The target is a ribbon-helix-helix domain-containing protein from Pseudomonadota.

Target sequence: MTDISSIYHPPVKRSVEIAGHKTSISLEPLFWDWLRKVAEEEGIPINALVARIDVERIGADNPPGLAGAIRQWLAARALGRHGG

Starting binder sequence: SNLSKKEMLEILSLVEKALIEIYKIVESKPEIKSEDVKILVKALYQQVYNGRYKKFDEENFEDSMTIFKMIVEFLEEKGVDVSKYKKILKLYEQ

A model of the two together, with the target as the first chain:
């Protein structure tokens, strides 16, 4: 955690197409970079990965917003907490 | 939640300090080896820093605490003494 530039960067808003609609998502740069890396590893476009996460999100009892769901999904994956 | 904004910011301050310690633990323990775990700790630190110093947002706070809890539980499963971090979680879960 020694890269000072990565610590001081606010969330970045990007538009992602989900089910024919553009959805605006704000994530910190480290989460964007990580999401992109995972999409590349899975061999799918980033919007397809986000759409999958969105489907899982809306099935939850008290769903977070999409940005929160993406962060939590990445966390669960990193920690070995979901099937993937 | 029954937490005031001041209390949430105080908890984030404790989480920020905890994440610095947790990053060192993750780097030092081969049994916790994972670039993804290191990335997670760094990314959560960035999120917590933004919530504490740039723009406080209650949804961001709740999201940060959810992820922090996941990390603490992971460390406990790996045999790390997490008693200090559980005390922080108790302030959140009061």
């Amino acid at each position: 955690m020694t890269d000072i530039s990565s610590i001081y960067h606010p969330p970045v808003k990007r538009s992602v197409e989900i089910a024919g609609h553009k959805t605006s998502i704000s994530l910190e740069p480290l989460f964007w970079d990580w999401l992109r890396k995972v999409a590349e590893e899975e061999g799918i476009p980033i919007n397809a990965l986000v759409a999958r996460i969105d489907v899982e999100r809306i099935g939850a009892d008290n769903p977070p917003g999409l940005a929160g769901a993406i962060r939590q999904w990445l966390a669960a994956r990193a920690l070995g907490r979901h099937g993937g | 939640s029954n937490l005031s904004k001041k209390e949430m910011l105080e908890i984030l301050s404790l989480v920020e300090k905890a994440l610095i310690e947790i990053y060192k633990i993750v780097e030092s323990k081969p049994e916790i080896k994972s670039e993804d775990v290191k990335i997670l700790v760094k990314a959560l630190y960035q999120q917590v820093y933004n919530g504490r110093y740039k723009k406080f947002d209650e949804e961001n706070f709740e999201d940060s605490m959810t992820i922090f809890k996941m990390i603490v539980e992971f460390l406990e499963e790996k045999g790390v003494d997490v008693s200090k971090y559980k005390k922080i979680l108790k302030l959140y879960e009061q």

All structures and binding changes described here are computed predictions, and none is confirmed by measurement.

## Variant 1: positions 36 and 60

Against the reference (the best binder so far, initially the starting design), leucine in place of Asp36 with glutamine in place of Asn60 likely loses on binding. On the binder's second helix, Leu36 still touches target Ala78 but cannot form the salt bridge to target Lys37. On the third helix, Gln60 gains a hydrogen bond to target Glu28. The lost charge pair may contribute, but the mutations are not tested separately.

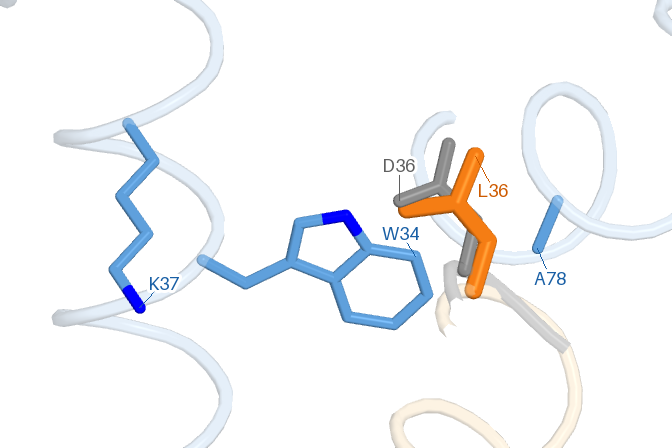
Leucine in place of Asp36 near target Trp34, Lys37 and Ala78, with the old side chain gray, the new one orange and target residues blue. These views use one predicted model apiece and draw its polar contacts as dashes; the text counts only contacts that most of the models share.

## Variant 2: positions 39 and 50

With tryptophan in place of Ile39 and leucine in place of Asn50, the target is predicted to be engaged less well than by the reference. Trp39 keeps contact with target Trp34 and also reaches Leu30 and Asp33. Leu50 trades a hydrogen bond to the target's His9 backbone for packing along His9, Pro10 and Pro11. The binder's Asp36 loses its salt bridge, and the extra bulk brings no net benefit.

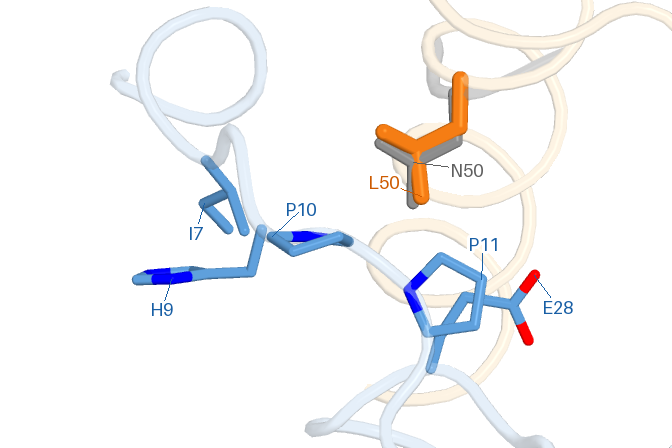
Leucine in place of Asn50 near target His9, Pro10 and Pro11.

## Variant 3: positions 23 and 49

Leucine in place of Tyr23 with lysine in place of Tyr49 is predicted to preserve affinity. On the first helix, position 23 shifts from target Met1 to Ile4. Lys49 rests against target Tyr8 as the tyrosine does, presumably through its hydrocarbon stem. Neither aromatic ring seems essential.

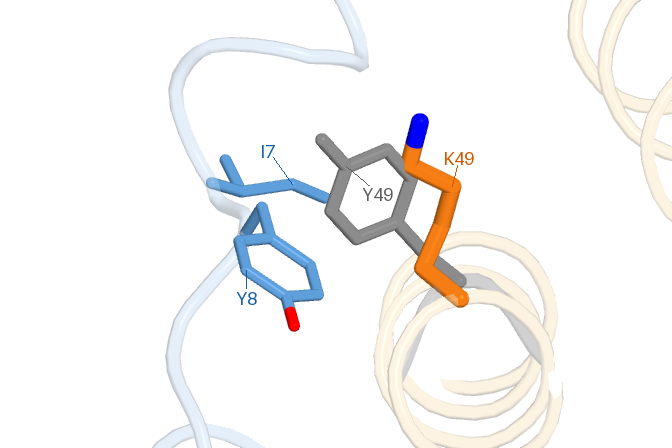
Lysine in place of Tyr49 near target Ile7 and Tyr8.

## Variant 4: positions 49 and 74

If the binder acquires lysine in place of Tyr49 and histidine in place of Phe74, the modelled complex is about as stable as before. Both keep their target partners, Tyr8 and Leu79 respectively, so a more polar ring appears acceptable at 74. The binder's Asp36 salt bridge disappears here too, which suggests that it is not decisive alone.

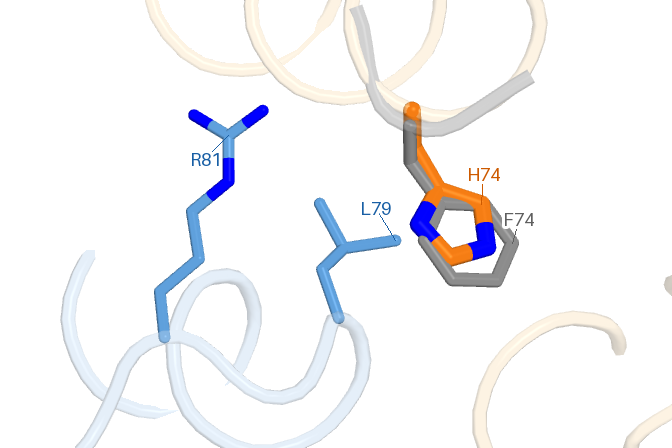
Histidine in place of Phe74 near target Leu79 and Arg81.

## Variant 5: positions 49, 59 and 67

Phenylalanine in place of Tyr49, glutamine in place of Glu59 and arginine in place of Ile67 together strongly disfavor predicted binding. Phe49 stays on target Tyr8, while Gln59 gives up a hydrogen bond to the target's Gly65 backbone. Arg67 keeps isoleucine's contacts and hydrogen-bonds to target Gln72, but the binder's Asp63 and Thr66 lose their hold on that residue. A long cation beside target Arg71 may unsettle this patch.

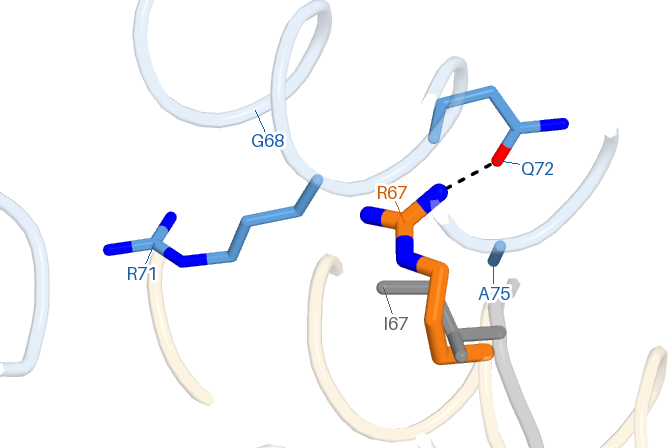
Arginine in place of Ile67 near target Arg71, Gln72 and Ala75.

## Variant 6: positions 63, 73 and 74

Against the reference, glutamate in place of Asp63, arginine in place of Glu73 and glutamine in place of Phe74 likely lose heavily on binding. Glu63 retains the salt bridge to target Arg71 but loses the hydrogen bond to Gln72, perhaps because it is longer. Arg73 puts a positive charge near target Arg81, and Gln74 offers target Leu79 a polar amide instead of a ring. Any of these could contribute.

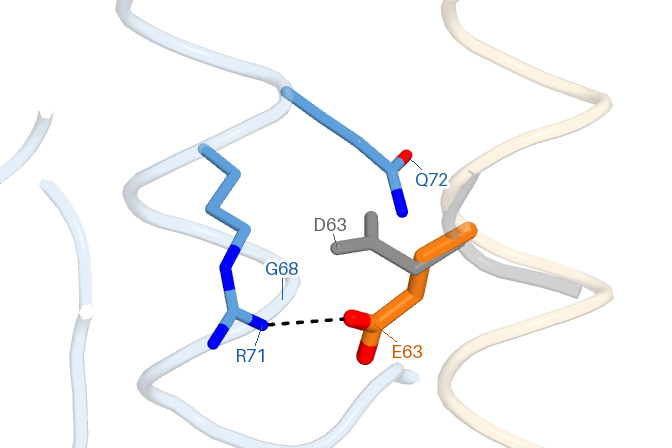
Glutamate in place of Asp63 near target Gly68, Arg71 and Gln72.

## Variant 7: positions 46, 49 and 59

With phenylalanine in place of both Gln46 and Tyr49, and threonine in place of Glu59, the target is predicted to be engaged about as well as by the reference. Phe46 loses glutamine's hydrogen bond to the target's Leu30 backbone but lies against Ser6, Ile7 and Leu30. Phe49 moves from target Tyr8 to Ile7, and Thr59 makes no lasting contact. New packing may offset the lost hydrogen bonds.

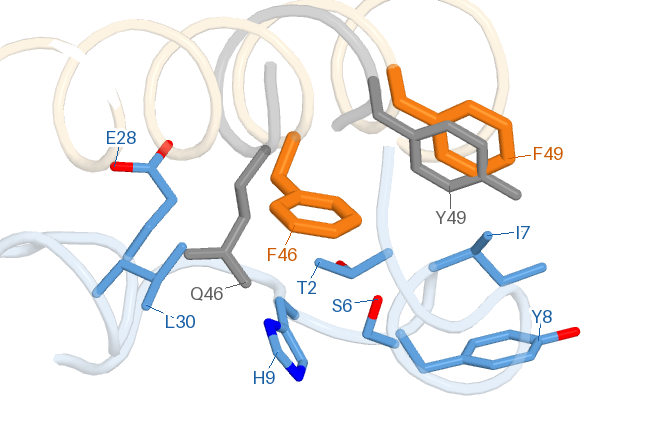
Phenylalanine in place of Gln46 and Tyr49 near target Ser6, Ile7, Tyr8 and Leu30.

## Variant 8: positions 44, 70 and 77

Phenylalanine in place of Leu44, glutamine in place of Met70 and tyrosine in place of Glu77 are predicted to preserve affinity. Position 44 only grazes target Phe31 either way. Gln70 loosens methionine's packing on target Ala75, Ala76 and Leu79, and Tyr77 forfeits the salt bridge to target Arg81. The contacts do not explain why these losses cost so little.

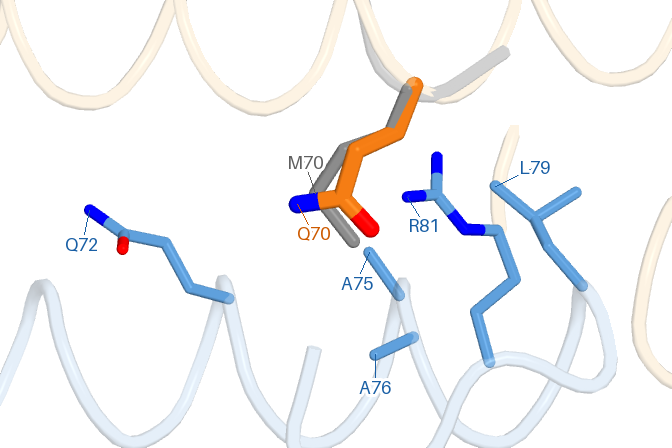
Glutamine in place of Met70 near target Ala75, Ala76 and Leu79.

## Variant 9: positions 39, 49 and 71

Given methionine in place of Ile39, valine in place of Tyr49 and tyrosine in place of Ile71, the complex is expected to be about as stable as before. Met39 and Val49 keep nonpolar contact with target Trp34 and Tyr8, respectively. Tyr71 settles onto target Leu79 while the binder's Met70 leaves it, apparently an even exchange.

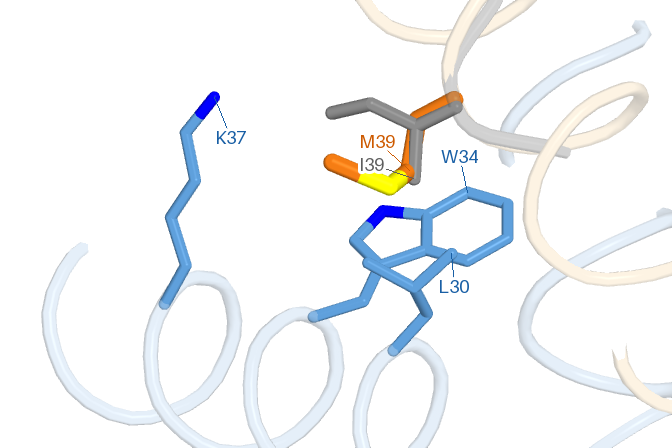
Methionine in place of Ile39 near target Leu30, Trp34 and Lys37.

## Variant 10: positions 40, 49 and 67

Phenylalanine in place of Leu40, lysine in place of Tyr49 and glutamine in place of Ile67 have a roughly neutral influence on predicted binding. Phe40 loses target Ala78 but still covers the hydrophobic patch of Trp34, Ala75 and Leu79. Lys49 stays on target Tyr8. Gln67 largely withdraws from the target, so isoleucine's packing there may be dispensable.

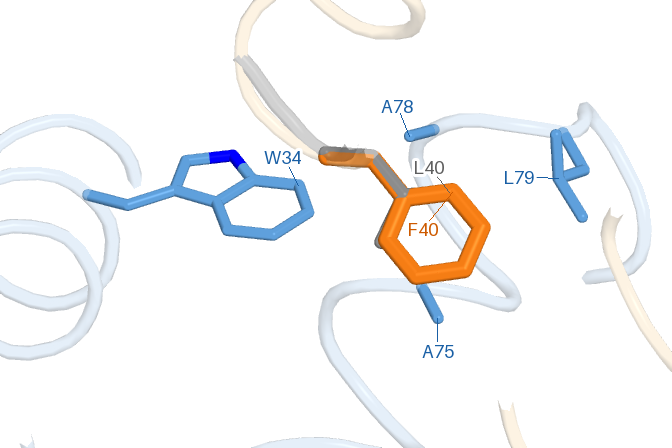
Phenylalanine in place of Leu40 near target Trp34, Ala75, Ala78 and Leu79.

## Variant 11: positions 42, 54 and 74

Against the reference, leucine in place of Lys42, tyrosine in place of Lys54 and tyrosine in place of Phe74 likely win on binding. Leu42, like lysine, only brushes target Leu30, and Tyr74 stays on target Leu79. The clearest change is at the end of the second helix, where Lys54 has no stable partner but Tyr54 lies against target Pro10 and Pro11. Aromatic rings pack well on proline, making this a plausible, though not isolated, source of the gain. All three mutations are carried into the new reference.

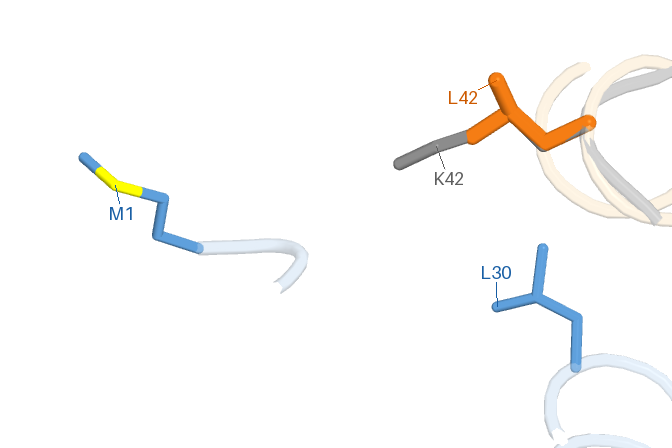
Leucine in place of Lys42 near target Met1 and Leu30.

## Variant 12: positions 49 and 50

With valine in place of Tyr49 and alanine in place of Asn50, the target is predicted to be engaged better than by the reference. Val49 keeps target Tyr8, and Ala50 keeps target Pro11 while giving up the hydrogen bond to the His9 backbone. The binder's Tyr54 now reaches target Tyr8 and His9, and its Gln46 reaches target Pro29. Smaller side chains may let the target's N-terminal loop settle closer. Both mutations join the reference.

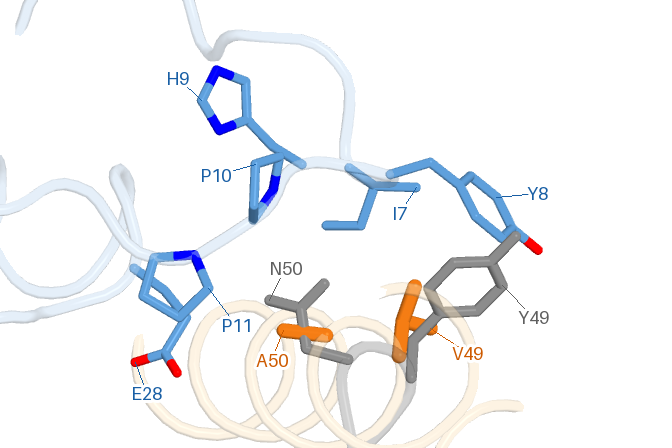
Valine in place of Tyr49 and alanine in place of Asn50 near target Tyr8, His9 and Pro11.

## Variant 13: positions 33 and 50

Glutamine in place of Lys33 with asparagine in place of Ala50 is predicted to reduce affinity. Position 33, in a binder loop, has no lasting target contact either way, which points to position 50. Asn50 touches target Pro11 without regaining its hydrogen bond. The binder's Tyr54 loses target His9 and a hydrogen bond to the Tyr8 backbone, and its Gln46 loses target Pro29. Alanine probably helps by leaving room for these neighbors.

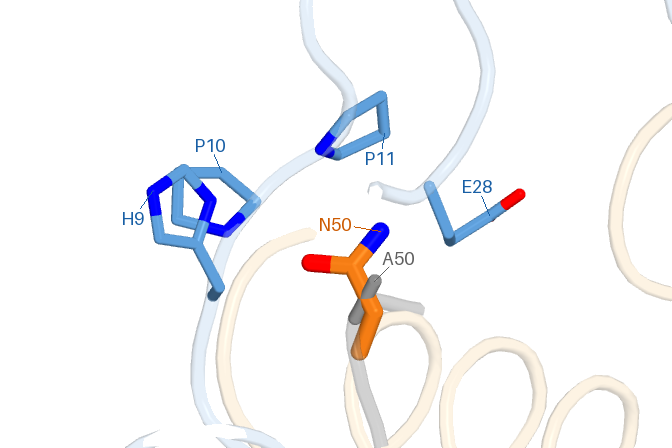
Asparagine in place of Ala50 near target His9, Pro10 and Pro11.

## Variant 14: positions 40 and 50

If the binder acquires glutamate in place of Leu40 and tryptophan in place of Ala50, the modelled complex is much less stable. Glu40 brings a charge to the hydrophobic patch and loses target Ala78 and Leu79. Trp50 adds target Pro10, but the binder's Tyr54 again loses its backbone hydrogen bond. Both the misplaced charge and crowding may matter.

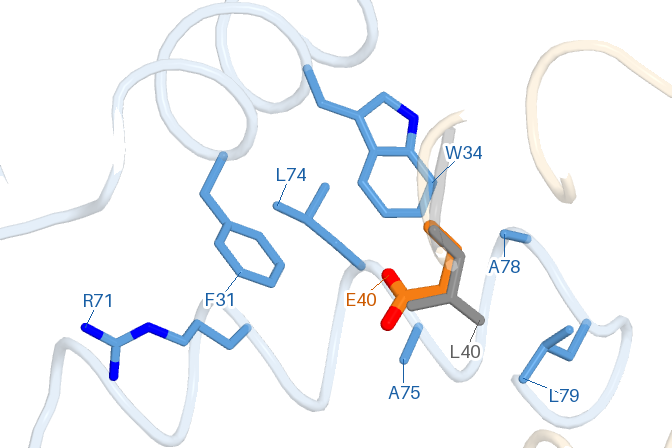
Glutamate in place of Leu40 near target Trp34, Ala75, Ala78 and Leu79.

## Variant 15: positions 16, 54 and 70

Asparagine in place of Glu16, glutamate in place of Tyr54 and leucine in place of Met70 strongly disfavor predicted binding. Asn16 loses a marginal contact with target Tyr8, and Leu70 only skims the target helix. Glu54 hydrogen-bonds to target Tyr8 but loses His9 and offers no ring to Pro10. Since loosening position 70 is tolerated in variant 8, losing Tyr54 is the likelier cause.

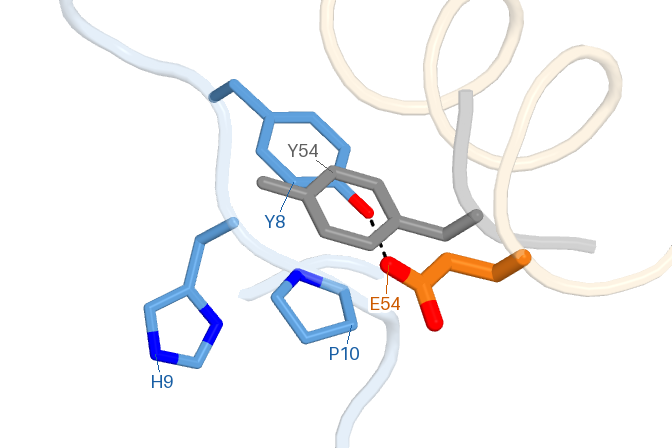
Glutamate in place of Tyr54 near target Tyr8, His9 and Pro10.

## Variant 16: positions 40, 43 and 70

Against the reference, histidine in place of Leu40, phenylalanine in place of Ala43 and glutamine in place of Met70 likely lose badly on binding. The variant has no reliable modelled placement on the target, so its contacts cannot be read. In the reference, Ala43 sits against target Phe31 and Trp34, where a ring may not fit. His40 also makes the neighboring hydrophobic contact more polar.

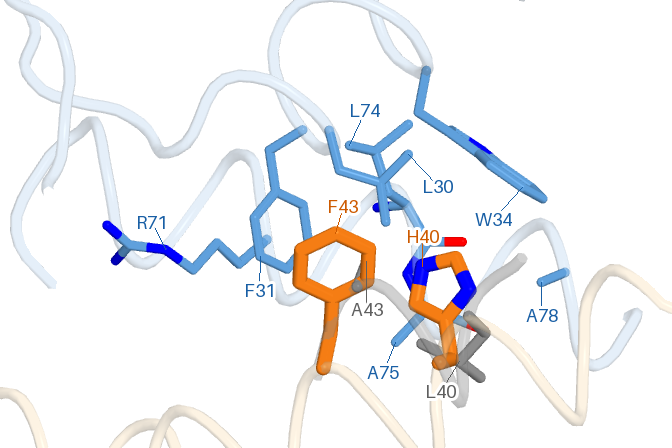
Histidine in place of Leu40 and phenylalanine in place of Ala43 near target Phe31, Trp34 and Ala75.

## Variant 17: positions 43, 44 and 63

With leucine in place of Ala43 and tyrosine in place of both Leu44 and Asp63, the target is predicted to be engaged far worse than by the reference. Again the binding geometry is too uncertain to interpret. Position 43 is enlarged once more, position 44 is marginal in the reference, and tyrosine cannot reproduce Asp63's salt bridge to target Arg71.

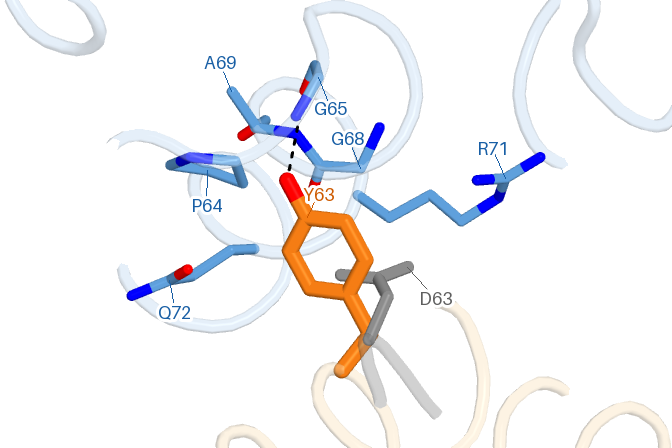
Tyrosine in place of Asp63 near target Gly68, Arg71 and Gln72.

## Variant 18: positions 43 and 59

Isoleucine in place of Ala43 with threonine in place of Glu59 is predicted to reduce affinity sharply. Ile43 adds contact with target Leu30, but the binder's Gln46 loses its hydrogen bonds to the target's Ser6 and Leu30 backbones. Thr59 loses target Gly65, a change tolerated in variant 7, so crowding at 43 is the more probable explanation.

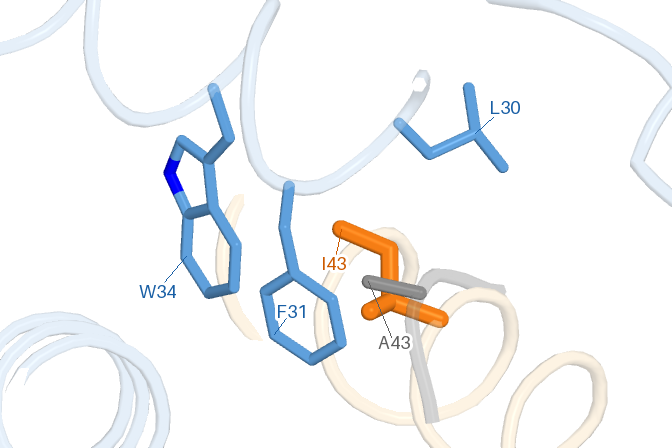
Isoleucine in place of Ala43 near target Leu30, Phe31 and Trp34.

## What the predictions favor

The best design is variant 12, predicted to bind far better than the start, with a confidently modelled interface. It carries Leu42, Val49, Ala50, Tyr54 and Tyr74.

Final binder sequence: SNLSKKEMLEILSLVEKALIEIYKIVESKPEIKSEDVKILVLALYQQVVAGRYYKFDEENFEDSMTIFKMIVEYLEEKGVDVSKYKKILKLYEQ

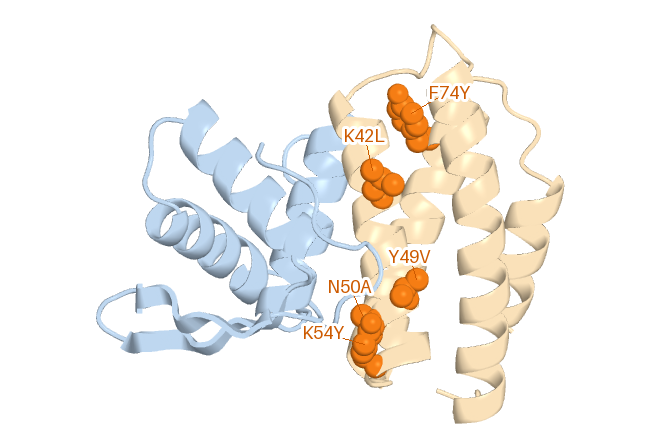
The whole final complex, with the target pale blue, the binder pale orange and side chains that differ from the start as orange spheres.

The predictions favor a binder whose second and third helices carry the interface. Against the target's hydrophobic patch around Phe31, Trp34, Ala75 and Leu79, they favor nonpolar side chains at binder positions 39 and 40 and a small alanine at 43. Along the target's loop from Tyr8 to Pro11, they favor tyrosine at 54 with alanine at 50 leaving it room, while 49 accepts varied side chains. Binder Gln46 supplies hydrogen bonds to the target backbone, and binder Asp63 suits target Arg71 and Gln72 as a short acid.

The mutations to avoid, mostly inferred from combinations, are added bulk at binder positions 43 or 50, charged or polar groups at 40, arginine at 67, and replacement of Tyr54 or Asp63. A side chain that gains contacts is of little use if it costs its neighbors theirs.